The target, a colicin D immunity protein domain-containing protein, has the sequence: MSIDLINLAKSAAKKEITADDFETKFFEGWRLEGESGVLAKDSKNIADCLYVIFDLAERYTSHPDRESYELDERALRAELEKALKNHGFL

The starting binder, a nanobody (VHH), has the sequence: EVQLVESGGGVVQPGGSLRLSCAASGFTIRGYAMYWYRQAAGIERELIASILMLGRTYYVDSVKGRFTISRDNSENTMYLQMNSLRAEDTGLYYCARKNHPGLYSGDNYRYWGQGTLVTVSS

Here is the predicted structure of the unmutated complex.
Amino acid sequence: MSIDLINLAKSAAKKEITADDFETKFFEGWRLEGESGVLAKDSKNIADCLYVIFDLAERYTSHPDRESYELDERALRAELEKALKNHGFL
Amino acid sequence: EVQLVESGGGVVQPGGSLRLSCAASGFTIRGYAMYWYRQAAGIERELIASILMLGRTYYVDSVKGRFTISRDNSENTMYLQMNSLRAEDTGLYYCARKNHPGLYSGDNYRYWGQGTLVTVSS
């Protein structure tokens, strides 16, 4: 499950899914893994990466009234790629 | 039913302080990103402070160093501490909750309170 969330972020960074699809699927997966206890069992490196990705997903918006700290699709993909590389998943 | 009720507004001198409250019911604020907006007369509502689900906070430049957003999970209430108030801070202050698709099924994208009026004048 947790590596599935990493793989989802990889797919979003590679433009294999839309940012909106990523947002929905990532939060669904996060909720389900939290409920099942899988998130609590992640290695430190996976957990650290997922918290960065969670922050990025929370800051993403498709709405045009985006705030200065919020991300559009291009910025989200760039930040996801950066987070994945920094944690050794890309 | 989700409800947000703002309070704590009033008339204050420049340089003064107020603490606004946003009492929430129908959900637990701990699990949501929460926001303060303000609206001056004749202007669109503007975001001024955010507290995200993991506790990270954001402020617009005009309030940085003067305003502090926080929440008290035991009271299910968000706060905005406003210090060093200026005339340009006058307006109607709203709290809001934002949902993200996939995280909270069945919820609307954004919920608003009714607002509380802050007037900064000598």

The site combines helical target residues, including aromatic Phe27, Trp30, Tyr51 and Phe54 and acidic Glu23, Asp55 and Glu58, with a loop carrying His63, Asp65, Glu67, Tyr69 and Glu70. The nanobody initially engages it mainly through CDR2 and CDR3. Numbering is sequential along each chain and follows no antibody scheme.

The structures and binding effects described here are plausible, but they are computed and have not been measured. All mutations are in the binder, and each design is built on and compared with the baseline, the best design up to that point.

With p.Arg56Ser in CDR2 and p.Asn108Arg in CDR3, predicted binding is improved. Ser56 hydrogen-bonds to target Asp55, replacing a salt bridge but removing a positive charge near target Arg59. Asn108 has no stable partner, whereas Arg108 rests against target His63 and pairs with Glu70. Both changes plausibly improve charge complementarity, although the pose also shifts. This design becomes the baseline.

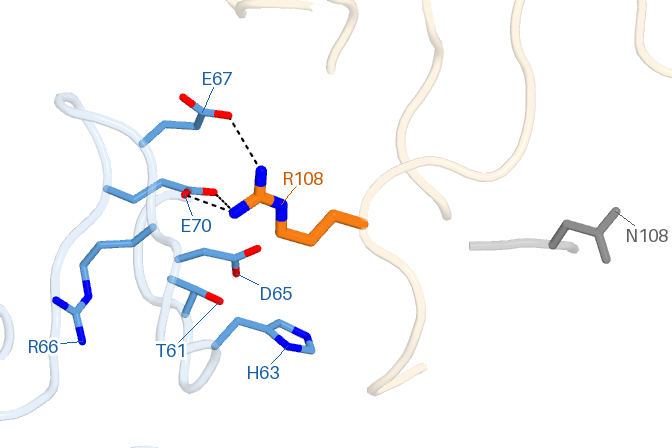
The p.Asn108Arg site near target His63, Asp65 and Glu70, with the old binder laid onto the new pose (old side chain gray, new orange, target blue). Here and below, any dashes link polar atoms that lie close in one sampled model; a bond that most other predictions lack is treated as absent in the text.

Adding p.Met53Arg and p.Arg110Lys makes the modelled interaction stronger. In CDR2, Arg53 keeps methionine's contacts with target Phe54 and Glu58 and adds a salt bridge to Glu58, as its long, positively tipped chain allows. CDR3 position 110 has no persistent contact before or after, while binder Ser105 gains a hydrogen bond to target Asp20. Both mutations are kept.

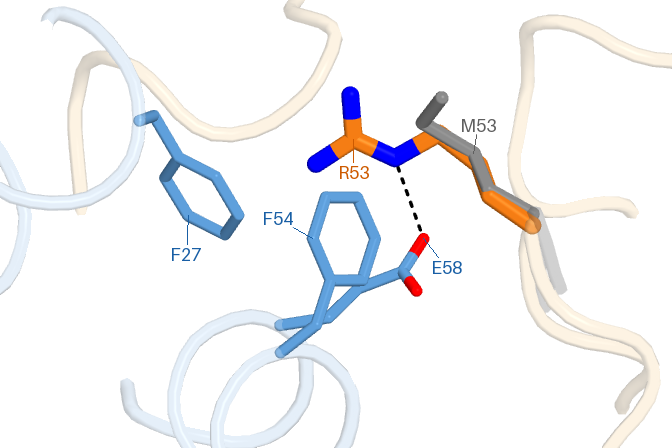
The p.Met53Arg site with target Phe27, Phe54 and Glu58.

The reversions p.Arg53Met and p.Arg108Asn send computed binding sharply down. Position 53 loses its salt bridge to target Glu58, and position 108 lets go of target His63, Asp65 and Glu70. The pose shifts, and binder Ser105 loses hydrogen bonds. Withdrawing positive charge from an acidic surface is the likely cause.

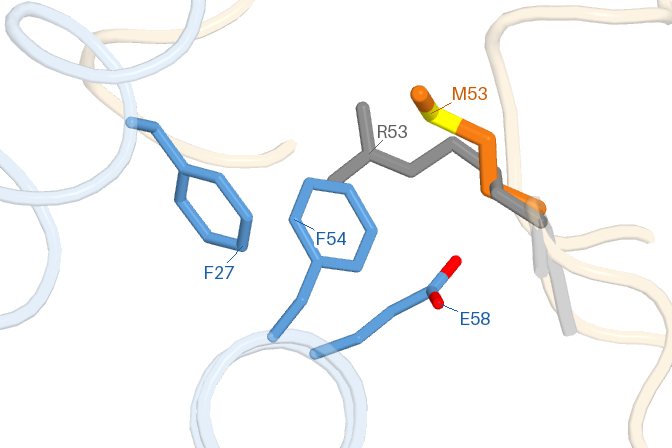
The p.Arg53Met site with target Phe27, Phe54 and Glu58.

A design carrying p.Tyr104Pro and p.Ser105Pro in CDR3 is predicted to bind worse. Tyr104 only grazes target Glu23, but Ser105 hydrogen-bonds to target Asp20 and Ser62 and, through its backbone, to Glu23 and Thr61. Pro105, with neither a hydroxyl nor an amide hydrogen, merely brushes Ser62, which may explain the decline.

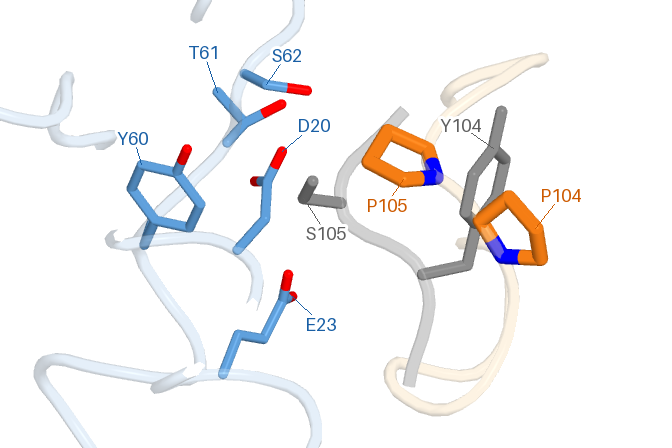
Mutations p.Tyr104Pro and p.Ser105Pro beside target Asp20, Glu23, Thr61 and Ser62.

Combining p.Ala33Tyr in CDR1 with p.Ser105Asn reduces predicted binding. The larger Tyr33 gains hydrogen bonds to target Tyr69 and Glu70, but the pose moves, and binder Tyr35 and Leu52 lose contact with Tyr69. Asn105 keeps none of serine's hydrogen bonds. The new contacts apparently fail to offset these losses.

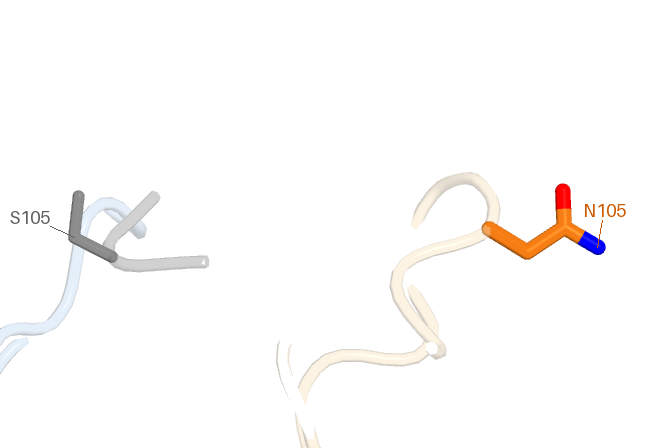
The p.Ser105Asn site, with the old binder laid onto the new pose.

With p.Tyr58Glu in CDR2 and p.Arg108His, the nanobody is expected to be a much weaker binder. No reliable pose emerges, so any explanation rests on the baseline. There, binder Tyr58 hydrogen-bonds to target Asp55 and lies against Arg59 and Tyr69. Glutamate could repel Asp55, and a mostly neutral histidine would poorly replace the salt bridges of Arg108.

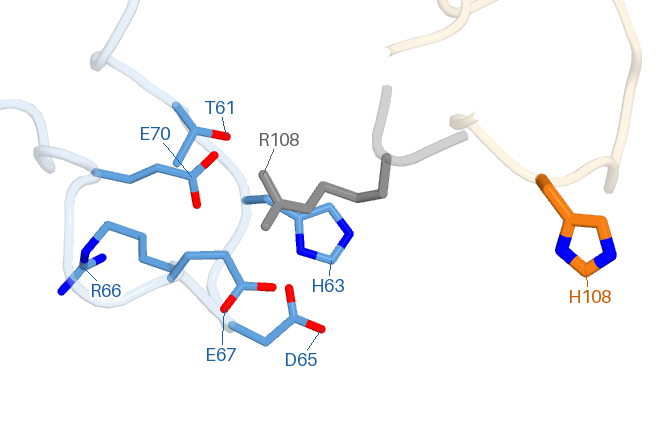
The p.Arg108His site laid onto the earlier pose, near target His63, Asp65 and Glu70.

Computed binding also falls steeply with p.Ser50Trp and p.Arg108Tyr, and the binder's placement is uncertain. In the baseline, Ser50 of CDR2 just reaches target Tyr69, and there may be little room for tryptophan. Tyrosine at 108 offers no charge to target Asp65 and Glu70.

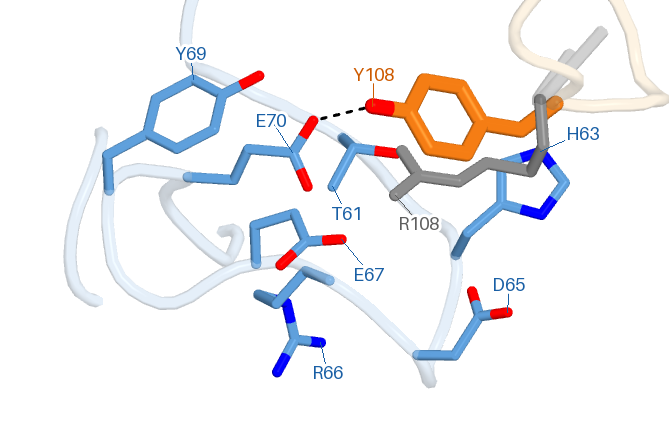
The p.Arg108Tyr site with target His63, Asp65, Tyr69 and Glu70.

The pair p.Tyr58Trp and p.Arg108Glu makes the modelled interaction far weaker, with no dependable structure to inspect. Glutamate at 108 would face the like charges of target Asp65 and Glu70, while tryptophan lacks the hydroxyl with which binder Tyr58 can bond to target Asp55.

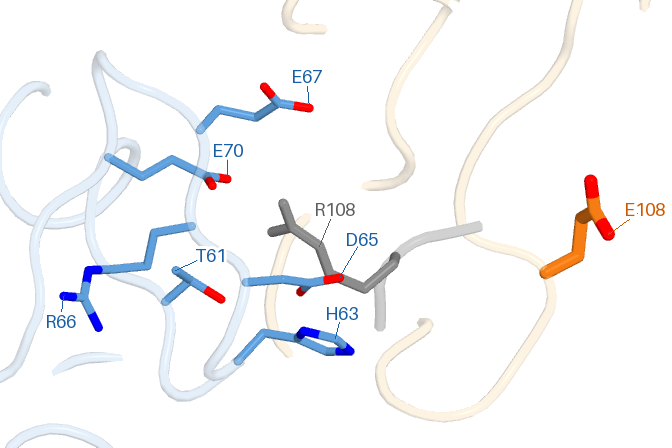
The p.Arg108Glu site laid onto the earlier pose, near target Asp65, Glu67 and Glu70.

With p.Leu52Tyr and p.Leu54Tyr in CDR2, computed binding goes up. Tyr54 keeps leucine's contacts with target Tyr51 and Phe54 and extends to Trp30 and Asp55, suggesting that a ring fills this aromatic patch better. Tyr52 stays on target Arg59 but trades Glu58 and Tyr69 for Asp55. The backbone of binder residues 53 to 55 now hydrogen-bonds to target Asp55, and Arg53 gives up its backbone bond to target Glu58. Both mutations enter the baseline.

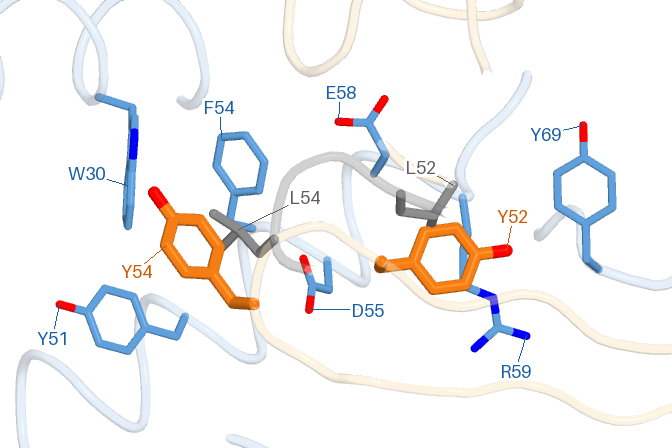
Mutations p.Leu52Tyr and p.Leu54Tyr among target Trp30, Tyr51, Phe54, Asp55 and Arg59.

Predicted binding is greatly reduced by p.Tyr54Leu with p.Arg108Asn. The complex cannot be modelled with confidence. Presumably the reversions loosen two separate holds, that of Tyr54 around target Trp30 and that of Arg108 on the acidic loop.

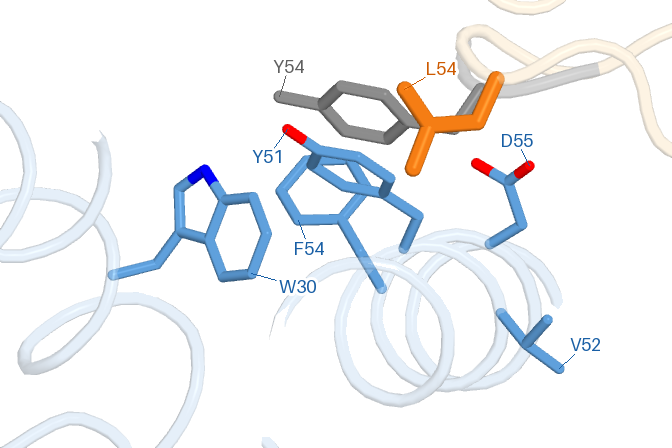
The p.Tyr54Leu site laid onto the earlier pose, near target Trp30, Tyr51 and Phe54.

The design with p.Thr57Ile in CDR2 and p.Tyr104Pro is predicted to bind better. Position 57 makes no lasting contact with either side chain, and position 104 still only skims target Glu23, so the contacts do not explain the gain. Tolerance of Pro104 here suggests that Pro105 is the costlier half of the earlier proline pair. Ile57 and Pro104 are carried forward.

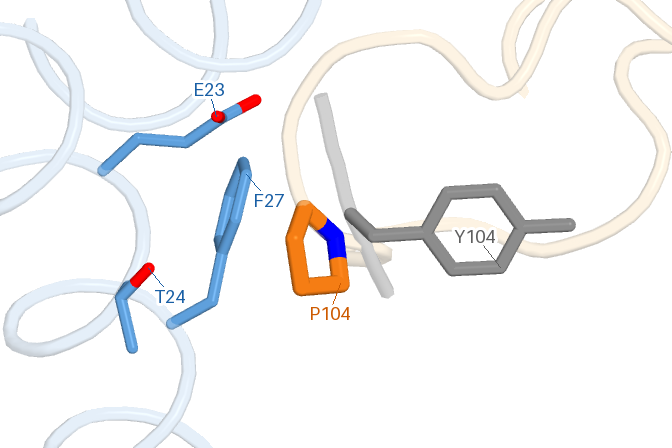
The p.Tyr104Pro site with target Glu23, Thr24 and Phe27.

Introducing p.Tyr52Leu and p.Gly106Thr weakens the modelled interaction. Leu52 still meets target Asp55 and Arg59, and Thr106 in CDR3 lightly touches target Ser62 and His63. However, binder Ser105 leaves target Tyr60, and binder Lys110 loses a hydrogen bond to target Tyr69. Either a smaller surface at 52 or reduced flexibility at 106 could be responsible.

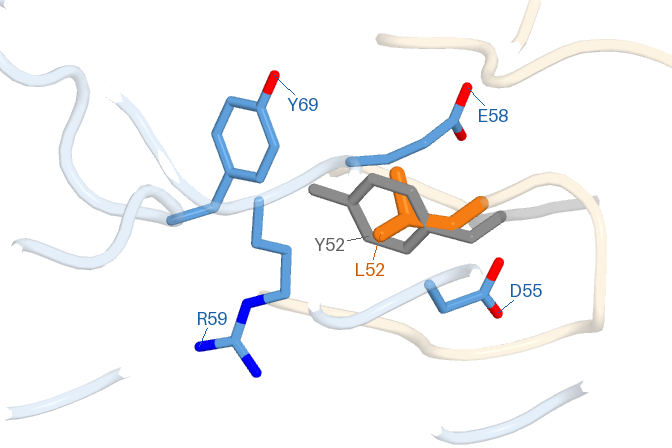
The p.Tyr52Leu site with target Asp55, Glu58, Arg59 and Tyr69.

After p.Lys98Arg and p.Pro104His in CDR3, predicted binding is essentially unchanged. Arg98 keeps lysine's hydrogen bond to the backbone of target Glu58 but loses the packing and salt bridge, which may therefore be dispensable. His104, like proline, is marginal to target Glu23. The baseline is retained.

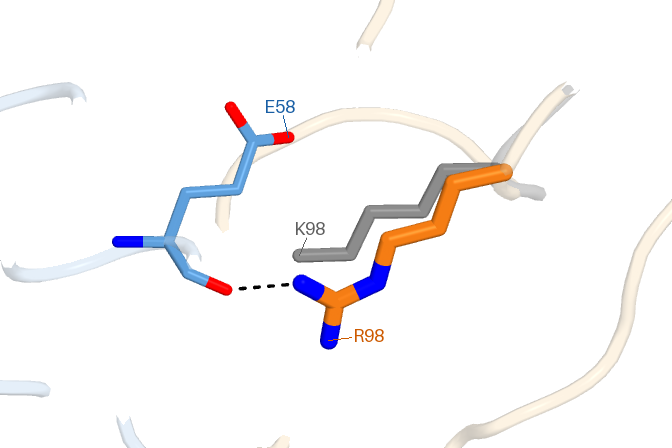
The p.Lys98Arg site beside target Glu58.

Together, p.Tyr52His and p.Tyr58Thr are expected to give a weaker binder. His52 preserves contact with target Asp55 and Arg59 and adds Tyr69. In this baseline, Tyr58 lies against target Ser68 and Tyr69 and hydrogen-bonds to the Ser68 backbone, whereas the short Thr58 scarcely reaches the target. That loss may contribute, as may the broken salt bridge between binder Lys98 and target Glu58.

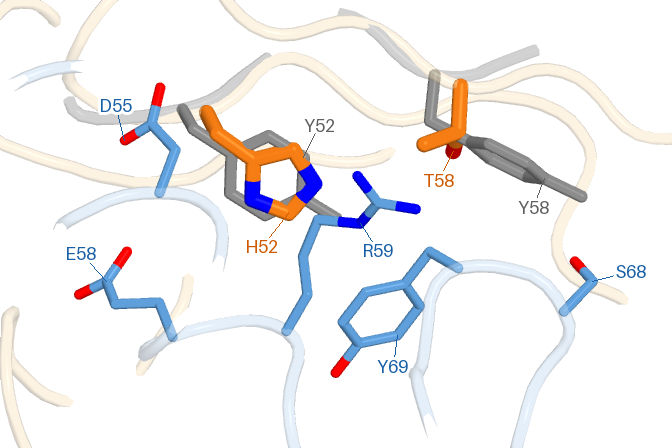
Mutations p.Tyr52His and p.Tyr58Thr near target Asp55, Arg59, Ser68 and Tyr69.

With p.Tyr58Ala and p.Arg108Leu, computed binding drops a long way, and no trustworthy pose is found. Alanine removes the ring that covers target Ser68 and Tyr69. Leucine can supply neither arginine's salt bridge to target Glu70 nor its hydrogen bond to the Asp65 backbone.

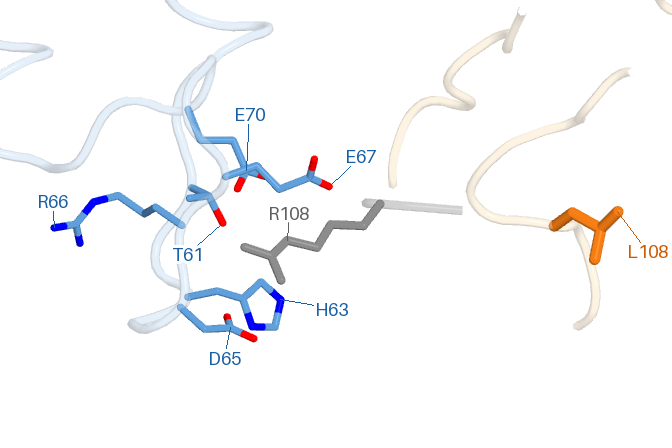
The p.Arg108Leu site laid onto the earlier pose, near target His63, Asp65 and Glu70.

Pairing p.Tyr52Leu with p.Arg108Ser greatly reduces predicted binding and leaves the pose unresolved. Leu52 alongside Thr106 costs less and preserves the complex, so the larger decline here probably reflects Ser108, which is uncharged and likely too short to reach target Glu70.

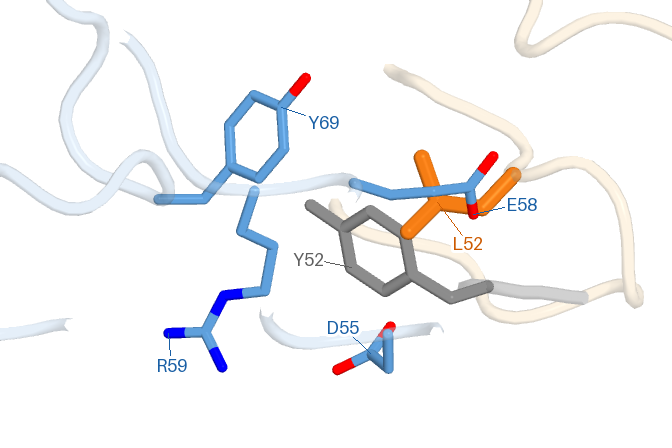
Mutation p.Tyr52Leu beside target Asp55, Glu58, Arg59 and Tyr69.

The CDR2 combination of p.Ser56Asp and p.Tyr58Leu is predicted to bind far worse, with no reliable geometry. Baseline Ser56 hydrogen-bonds to target Asp55 through both side chain and backbone, so aspartate would likely bring two negative charges together. Leu58 also lacks the hydroxyl for bonding to target Ser68.

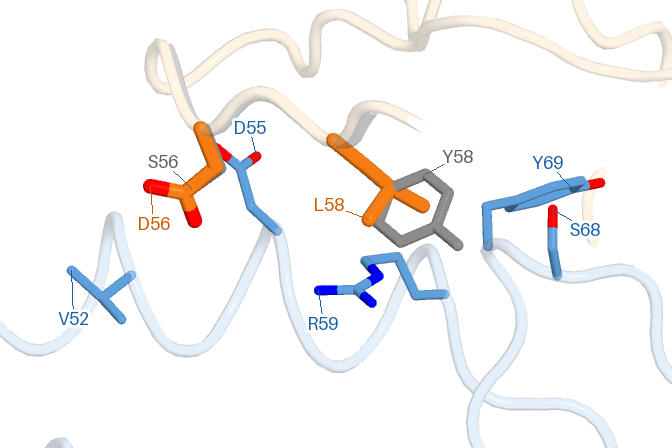
Mutations p.Ser56Asp and p.Tyr58Leu laid onto the earlier pose, near target Asp55, Ser68 and Tyr69.

With p.Tyr54Leu and p.Arg108Glu, the modelled interaction gets much weaker. The new contacts are uncertain, but leucine cannot reproduce the hydrogen bond that Tyr54 now makes to target Trp30, and Glu108 would probably be repelled by the acidic loop.

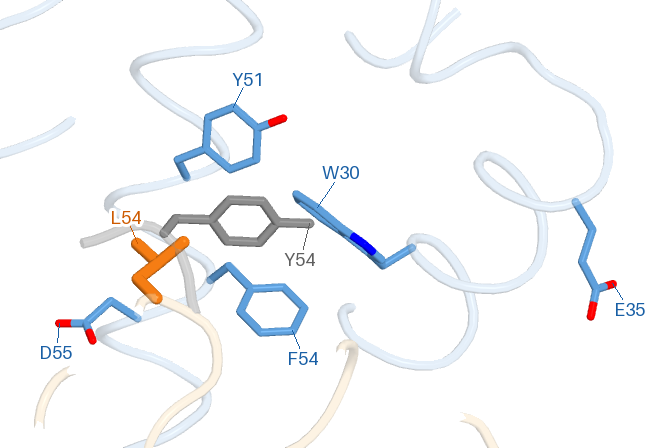
The p.Tyr54Leu site with target Trp30, Tyr51, Phe54 and Asp55.

Combining p.Tyr58Trp with p.Lys98Arg brings computed binding down sharply. Trp58 still covers target Ser68 and Tyr69 but loses the hydrogen bond to the Ser68 backbone. Arg98 abandons target Glu58 for Tyr69 and Glu70, and binder Ser105 leaves target Tyr60. Because Arg98 is tolerated alongside His104, the likelier cause is Trp58 or the combination. The baseline stands.

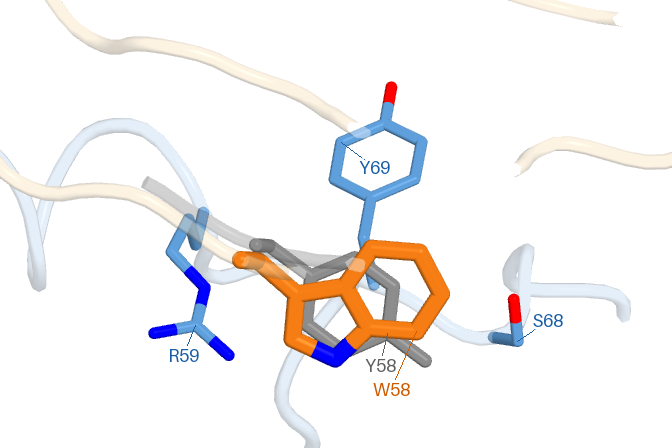
The p.Tyr58Trp site with target Arg59, Ser68 and Tyr69.

The best design overall carries p.Leu52Tyr, p.Met53Arg, p.Leu54Tyr, p.Arg56Ser, p.Thr57Ile, p.Tyr104Pro, p.Asn108Arg and p.Arg110Lys. It is predicted to bind far better than the starting nanobody, and its interface is modelled with confidence.

Its sequence is: EVQLVESGGGVVQPGGSLRLSCAASGFTIRGYAMYWYRQAAGIERELIASIYRYGSIYYVDSVKGRFTISRDNSENTMYLQMNSLRAEDTGLYYCARKNHPGLPSGDRYKYWGQGTLVTVSS

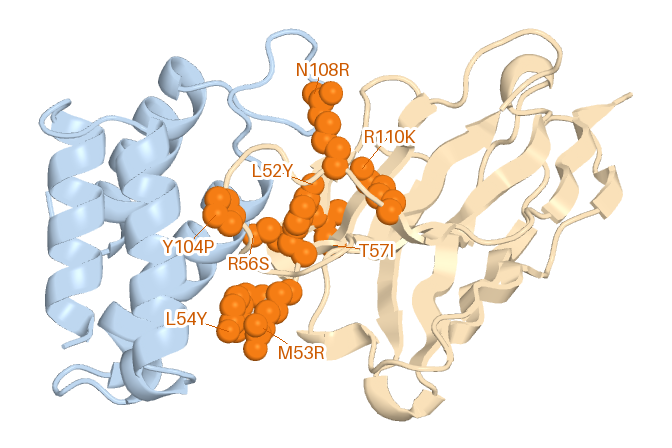
The whole final complex, with the target pale blue, the binder pale orange and side chains that differ from the start as orange spheres.

The predictions favor a binder that holds both the target's helical surface and its acidic loop, although paired mutations make each individual preference an inference. In CDR2, they favor Tyr54 against target Trp30, Tyr51 and Phe54, Arg53 against Phe54, and Tyr52 over Asp55 and Arg59. A small, neutral hydrogen-bonding residue at binder position 56 joins the neighboring backbone in surrounding target Asp55. Binder position 58 does best as tyrosine, whose ring and hydroxyl suit target Ser68 and Tyr69.

In CDR3, the most consistent preference is for Arg108, long and positive enough to span target His63, Asp65 and Glu70: every design that replaces it is predicted to bind far worse. Binder Ser105 supplies hydrogen bonds to target Glu23 and Ser62, and binder Lys98 engages target Glu58, while position 104 accepts varied side chains. The predictions argue against acidic residues at binder positions 56, 58 and 108, against replacing Ser105 or Tyr58, and against returning Tyr52 or Tyr54 to leucine.